# A Nanobody Against a Bacterial PemK/MazF-Family Toxin: Side Chains at the Interface

The target is a bacterial type II toxin-antitoxin system toxin of the PemK/MazF family.

Target sequence: MLRKTKRKIVLAPFPFDDLSSDKIRPALRLTRIIGTHRQTVLAYITSKVPPSPLTSDLILDSSHPDFALTGLKITSTLRIHLLYTIANDHILRELGELPPAFDAEVDERLRSLFELAS

Starting nanobody, the first incumbent: QVQLQESGGGLEQAGDSLRLSCAASGLTSDSAYMGWFRQAPGKEREFVAYIELRDNKRYYTNSVKGRFTISRDNAKNTVYLQMNSLKPEDTAVYYCARFEPIKGSNPFEFDIYWGQGTQVTVSS

Predicted starting complex, target first:
């Protein structure tokens, strides 16, 4: 049985489907370091607030009293359906952490995304 | 358009030192970062070090802390990687990288521009 990992907000490469350039952006680290290849699963964070957010979107509102814990500078959207696996050594730095007030909302969105029993 | 030119690679023995240089040209933001990645044969390109040009904050991957130092010149056009106490596992192609902020995005979203790479080989 695995211990629940503290969710950090990190700066990391995000190879998008476009081959024109690599990008560096914030992401939420969801898992512990896994296996001999030392991998972890990240969820995408963007500064764009979609006009019709999906049920898997979580708005990290800059007006929230604990927003500063994230290390982000402006309201951002955590897109929980956009997951990717990265070697932990590719992470450039930690920016902050997910405020505890959002833990249950992330859990619910992950459970719903994967259609898991509550 | 940002252009990057690396120099200073070569063949060294374990324990030796080597200094890499990367000269940047083109329009550049002082909110940009510059740094170094490396790619060993059969491996993915990995982060080595970077410097925030606005604040001079420096970041290193764990395997090089205490051995490598990133720095820049006063004109902010050239970034250096001083590599001390070289090990055979440092053998790789070293790429200069510039992280340019994406206009209209949060300040932690960047496009990456790459140099051509310079070979560093460390024999035991």
């Amino acid at each position: 049985m695995l211990r629940k990992t503290k969710r950090k907000i990190v700066l990391a490469p995000f190879p998008f489907d476009d081959l024109s350039s690599d990008k560096i952006r914030p992401a939420l680290r969801l898992t512990r370091i896994i296996g001999t290849h030392r991998q972890t699963v990240l969820a995408y964070i963007t500064s764009k607030v979609p006009p019709s957010p999906l049920t898997s979107d979580l708005i990290l509102d800059s007006s929230h009293p604990d927003f500063a814990l994230t290390g982000l500078k402006i309201t951002s959207t955590l897109r929980i359906h956009l997951l990717y696996t990265i070697a932990n050594d590719h992470i450039l730095r930690e920016l902050g952490e997910l405020p505890p007030a959002f833990d249950a909302e992330v859990d619910e969105r992950l459970r719903s995304l994967f259609e898991l029993a509550s | 358009q940002v252009q990057l030119q690396e120099s200073g690679g070569g063949l060294e023995q374990a324990g030796d030192s080597l200094r890499l240089s990367c000269a940047a040209s083109g329009l550049t933001s002082d909110s940009a970062y510059m740094g170094w990645f490396r790619q060993a044969p059969g491996k993915e390109r990995e982060f080595v070090a970077y410097i925030e040009l606005r604040d001079n904050k420096r970041y290193y991957t764990n395997s090089v802390k205490g051995r490598f130092t990133i720095s820049r010149d006063n004109a902010k056009n050239t970034v250096y990687l001083q590599m001390n106490s070289l090990k055979p596992e440092d053998t790789a192609v070293y790429y200069c990288a510039r992280f340019e902020p994406i206009k209209g995005s949060n300040p932690f979203e960047f496009d990456i521009y790459w140099g051509q790479g310079t070979q560093v080989t460390v024999s035991s």

Structures and rankings alike are computed, the rankings being scores taken from predicted complexes, and nothing here has been measured. Residues are numbered sequentially along each chain as shown.

## CDR3 positions 106 and 112

The first variant carries Asn106Tyr + Ile112Tyr, both in CDR3. In the incumbent, Asn106 hydrogen-bonds through its backbone to the target's Ser47 and packs against Ser47 and Ile74. Ile112 pairs backbone to backbone with the target's Asp22, while its side chain lies against Asp22, Lys23 and Ile24. The variant ranks far lower, and the starting design remains the incumbent. The model does not settle on a trustworthy placement, so the new contacts are unknown. Two bulky rings may be too large for these sites, though the pair cannot show which edit matters more.

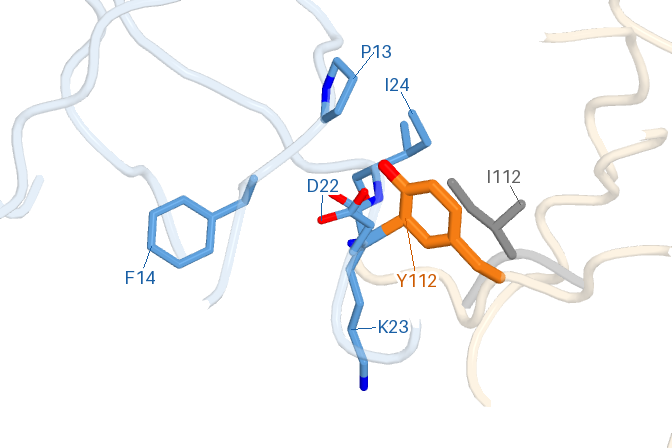
Ile112Tyr, with the old side chain in gray, the new one in orange and the target's residues, including Asp22, Lys23 and Ile24, in blue. These views use one predicted model apiece and draw its polar contacts as dashes; the text follows the consensus of the predictions, so the two can differ.

## CDR1 position 33 and CDR3 position 105

Next comes Tyr33Trp + Ser105Thr. Tyr33, in CDR1, makes only slight contact with the target's Leu11, and Ser105, in CDR3, grazes Ser47. By the score this variant is superior, and it becomes the incumbent. Trp33 now packs against the target's Leu11 and Arg93, whereas Thr105 still makes only marginal contact, with Ser47 and Ile74. Nearby, binder Phe108 gains Leu11 but gives up Pro26, and binder Glu109 loses its salt bridge with Arg25. Trp's larger aromatic surface probably helps, but Ser105Thr was never separated from it.

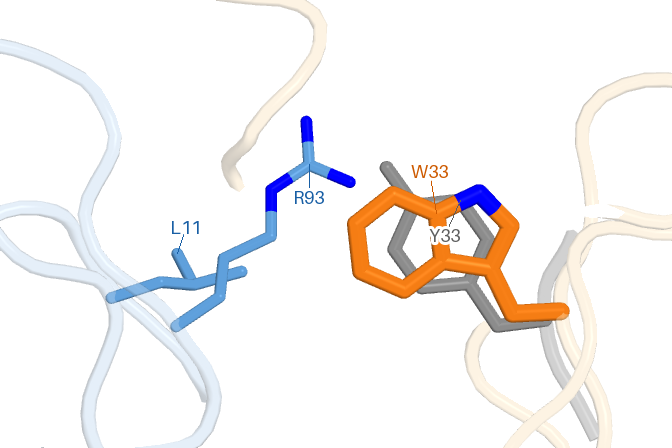
Tyr33Trp beside the target's Leu11 and Arg93.

## CDR3 positions 108 and 110

The variant Phe108Leu + Phe110Trp alters two CDR3 aromatics. Phe108 packs on the target's Leu11, Lys73 and Leu95. Phe110 pairs backbone to backbone with the target's Ile24, rests its ring there, and adds a backbone hydrogen bond to Arg25. The score falls far below the incumbent's, which stays in place. Neither new side chain has a reliable predicted position. One edit shrinks a side chain and the other enlarges one, so a poor fit in size is plausible at either site.

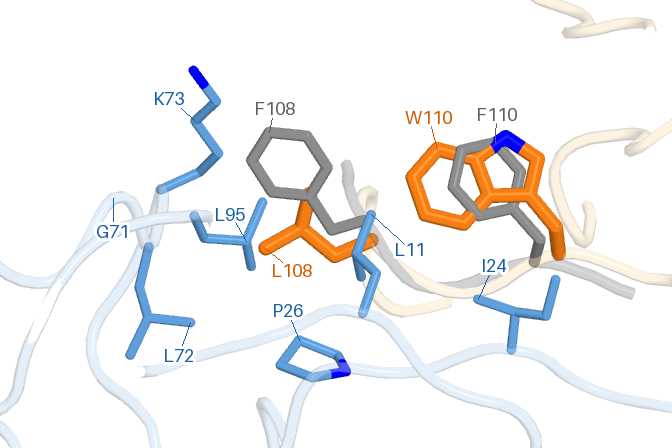
Phe108Leu and Phe110Trp, with the target's Leu11, Ile24, Lys73 and Leu95 among the residues drawn.

## CDR2 facing Leu92 and Arg93

Tyr59Phe + Asp111Tyr joins a CDR2 edit to a CDR3 edit. Tyr59 hydrogen-bonds to the target's Arg93 and packs on it; Asp111 lies at the edge of contact with Asp22 and Lys23. This variant, too, ranks far lower, and the incumbent is kept. Phe59 still packs on Arg93 but has lost the hydrogen bond, and Tyr111 only grazes Asp22. A likely cause is lost polarity: a hydroxyl missing near Arg93, a negative charge missing near Lys23. Their separate shares are unresolved.

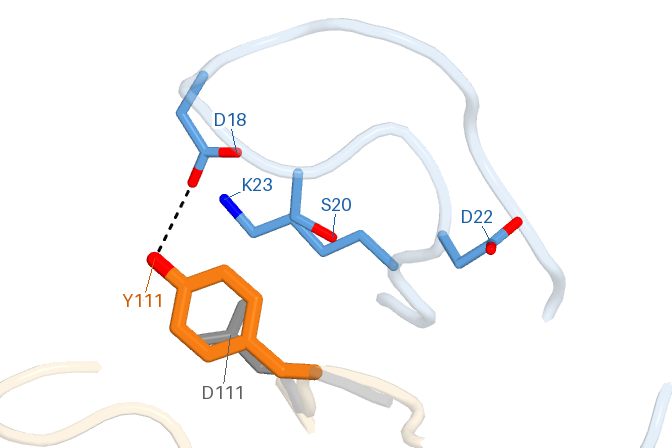
Asp111Tyr near the target's Asp22 and Lys23.

In Tyr59Asn + Phe110Tyr, the same CDR2 tyrosine is replaced by a small amide, and the CDR3 phenylalanine on Ile24 gains a hydroxyl. Set against the incumbent, the variant scores far below, so nothing is carried forward. No dependable pose emerges. Asn lacks the ring that covers the target's Arg93, which may account for part of the drop.

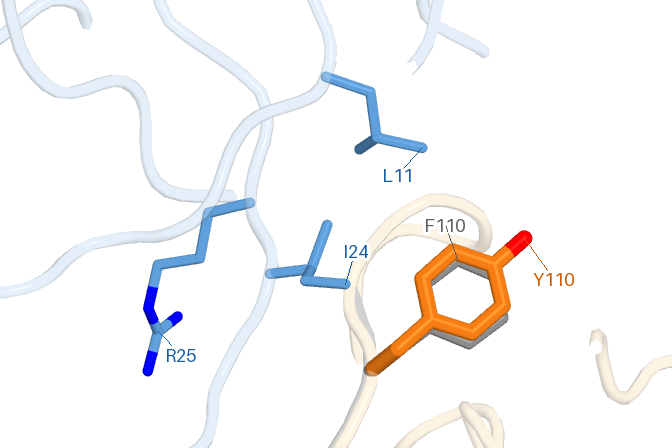
Phe110Tyr, made alongside Tyr59Asn, near the target's Ile24 and Arg25.

Tyr50Phe + Phe110Tyr moves to another CDR2 tyrosine, whose ring packs on the target's Leu92, and repeats the edit at 110. The result is again far inferior by the score, and the incumbent stands. The predicted placement is unreliable. Since Phe50 would keep an aromatic ring for Leu92, the added hydroxyl at 110, beside greasy Ile24, is a reasonable suspect, but no more than that.

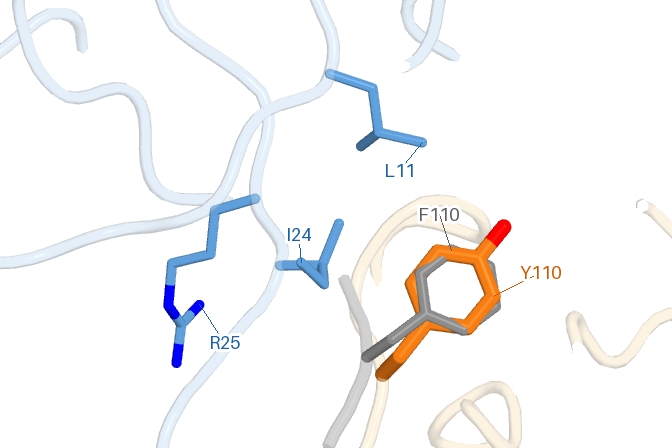
Phe110Tyr, made alongside Tyr50Phe, near the target's Ile24 and Arg25.

Tyr50Glu + Phe110Asp puts acidic side chains at both of these positions, in place of rings that pack on the target's Leu92 and Ile24. It ranks far below the incumbent, which is retained, and its pose is not trustworthy either. Charged groups are poor substitutes for aromatic rings against aliphatic side chains, which probably counts against both edits.

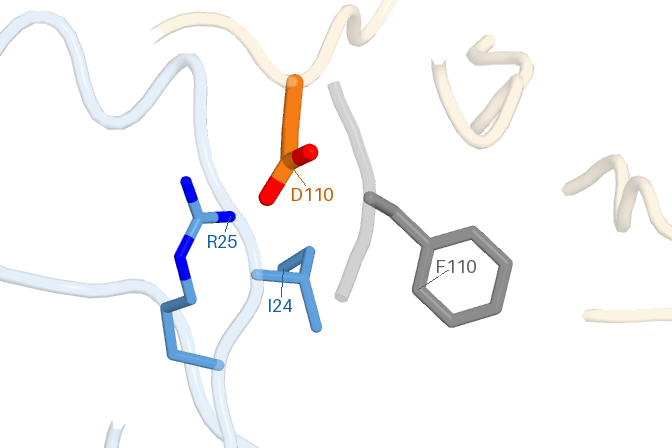
Phe110Asp laid onto the earlier design's pose, with the target's Ile24 and Arg25.

## CDR3 beside Lys23 and Arg25

Ile102Glu + Ile112Val changes two CDR3 isoleucines. Ile102 makes only slight contact with the target's Arg25; Ile112 keeps its backbone pairing with Asp22 and packs on Asp22 and Ile24. The variant scores above the incumbent and replaces it. Glu102 forms salt bridges with the target's Lys23, Arg25 and Lys48. Val112 preserves the pairing and packs on Asp22, Lys23 and Ile24. A negative charge among three positive ones is the likeliest benefit, although the valine arrived with it.

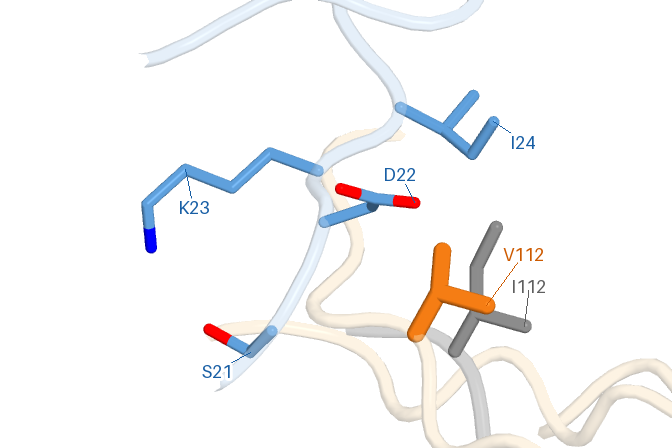
Ile112Val near the target's Asp22, Lys23 and Ile24.

## CDR1 position 28

Thr28Leu is a single edit in CDR1, at a residue with no steady contact to the target. It ranks lower, and the incumbent is unchanged. Leu28 also lacks steady contact. Elsewhere, binder Thr61 loses a hydrogen bond to the backbone of the target's Asp89, and binder Thr105 no longer packs on Lys48. How position 28 would cause these shifts is not evident from the contacts.

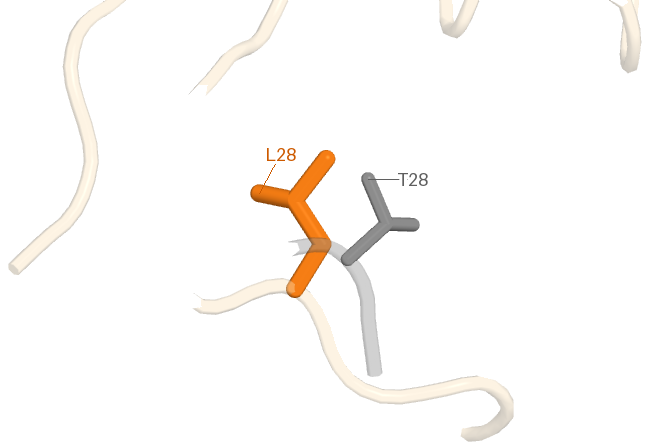
Thr28Leu, with no target residue close enough to be drawn.

## CDR3 from position 99 to 110

Glu102Asp tests the acidic CDR3 residue alone, keeping its charge but shortening its side chain. Glu102 bridges the target's Lys23, Arg25 and Lys48. The variant is inferior by the score and is not carried forward. Asp102 makes only slight contact with Lys23, and all three salt bridges are gone. The shorter reach is the probable reason.

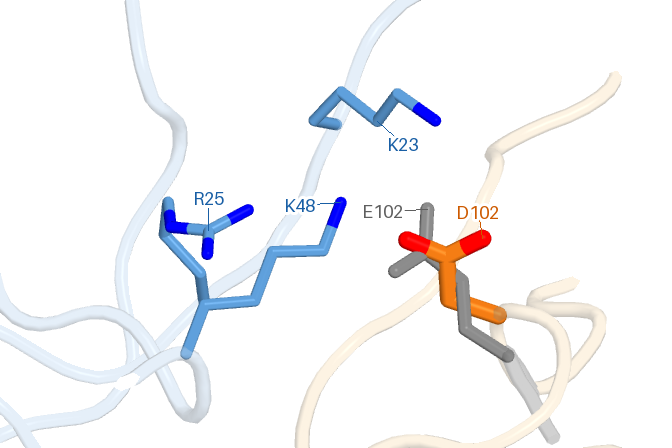
Glu102Asp among the target's Lys23, Arg25 and Lys48.

Gly104His + Phe108Leu pairs a residue that only grazes the target's Ser47 and Ile74 with an aromatic that now packs on Leu11, Pro26, Leu72 and Leu95. The score is lower than the incumbent's, so the incumbent remains. His104 finds no steady contact, while Leu108 packs on Pro26, Lys73 and Leu95, without Leu11 or Leu72. The smaller side chain at 108 may cover too little, but the histidine could also contribute.

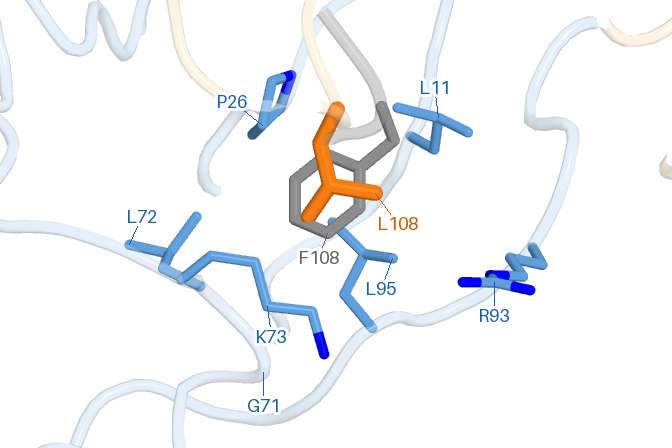
Phe108Leu, with the target's Leu11, Pro26, Leu72 and Leu95 among the residues drawn.

Phe99Leu stands alone. Phe99 packs on the target's Leu92, which binder Tyr50 also touches. This variant ranks higher and becomes the incumbent. Leu99 packs on Ile24 instead, and the side chain of Tyr50 gains a hydrogen bond to the backbone of Leu92. There is a cost: Phe108 loses Leu11, Pro26 and Leu72. Perhaps the smaller Leu99 leaves Tyr50 more room at Leu92.

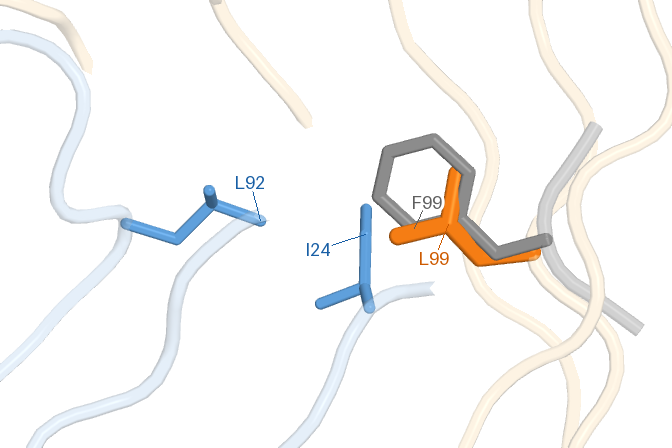
Phe99Leu near the target's Ile24 and Leu92.

Asn106His + Phe110Trp returns to two earlier positions. Asn106 now does more than in the starting design: its backbone bonds to the target's Ser47, and its side chain packs on Leu72 and hydrogen-bonds to Ser76 and to the backbones of Lys73 and Ile74. Phe110 keeps its contacts with Ile24 and Arg25. The variant ranks far lower, leaving the incumbent in place, and its pose is unreliable. Histidine's larger ring may not preserve the amide's hydrogen bonds, but Trp110 is an equally possible culprit.

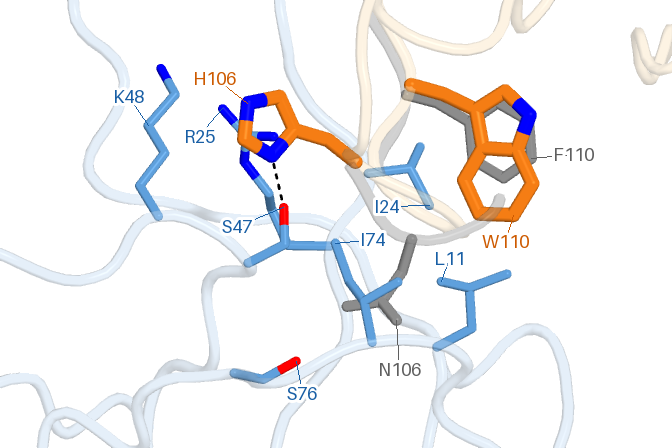
Asn106His and Phe110Trp, with the target's Ile24, Ser47, Ile74 and Ser76 among the residues drawn.

## Arg93 and the Asp22–Ile24 stretch

Tyr59Phe + Val112Met again removes the CDR2 hydroxyl that bonds to the target's Arg93, and lengthens the CDR3 side chain that packs on Asp22, Lys23 and Ile24. The score is below the incumbent's, which is kept. Phe59 still packs on Arg93 without the hydrogen bond; Met112 touches Asp22 and Ile24 but loses the backbone pairing with Asp22. The missing hydroxyl is one plausible cause, and the disturbed pairing may be another.

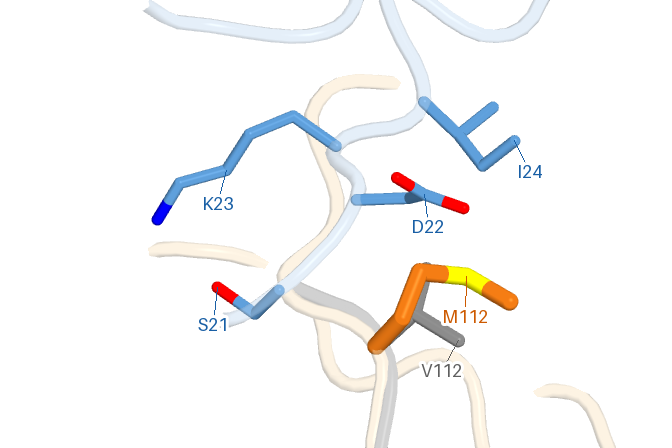
Val112Met near the target's Asp22, Lys23 and Ile24.

Tyr59Leu + Phe110Met replaces both aromatics with aliphatic side chains. Tyr59 packs on and hydrogen-bonds to the target's Arg93; Phe110 packs on Ile24. The variant scores far below the incumbent and is set aside. Leu59 only grazes Leu92 and Arg93, consistent with the loss of both ring and hydroxyl. Met110 retains every listed contact of Phe110, so the contacts do not reveal its share.

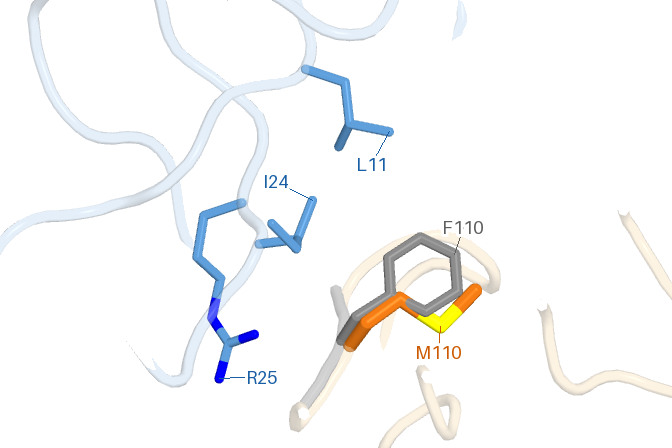
Phe110Met near the target's Leu11, Ile24 and Arg25.

## The final design

The best design overall is the incumbent that Phe99Leu produced. It combines Tyr33Trp, Phe99Leu, Ile102Glu, Ser105Thr and Ile112Val, and it ranks far above the starting nanobody.

Final sequence: QVQLQESGGGLEQAGDSLRLSCAASGLTSDSAWMGWFRQAPGKEREFVAYIELRDNKRYYTNSVKGRFTISRDNAKNTVYLQMNSLKPEDTAVYYCARLEPEKGTNPFEFDVYWGQGTQVTVSS

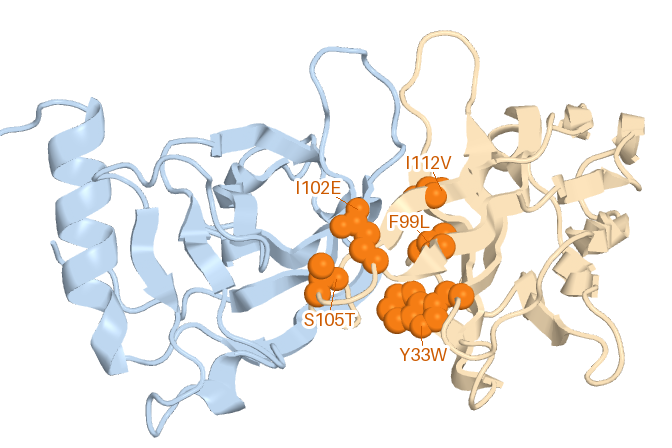
The whole final complex, target in pale blue and binder in pale orange, with side chains that differ from the start as orange spheres.

## What this target wants from a binder

The predictions favor acidic side chains against the target's basic patch. At position 102, glutamate is preferred to aspartate, the clearest lesson because that edit was made alone. Asp111 and Glu52, modelled in salt bridges with Lys23 and Arg93, suit the same pattern, though Glu52 was never varied.

Around Leu92 and Arg93, aromatic side chains that also carry a polar group look best. Tyr59 and Tyr50 are worth keeping, although each was changed only alongside another edit. Trp33 adds aromatic cover, and leucine at 99 is favored over phenylalanine in a direct comparison.

Along the target's Asp22–Ile24 stretch, position 112 seems to want a compact aliphatic residue that keeps the backbone pairing. Phe110 deserves the most caution: every variant that altered it ranked far lower, but always with a second edit. Phe108 and Asn106 also appear better left alone, with the same doubt.

What to avoid, then, is acid in place of the rings facing Leu92 and Ile24, bulk at 106 and 112, and a shortened acid at 102. Thr28 shows that even a residue without steady contact is not automatically free to change.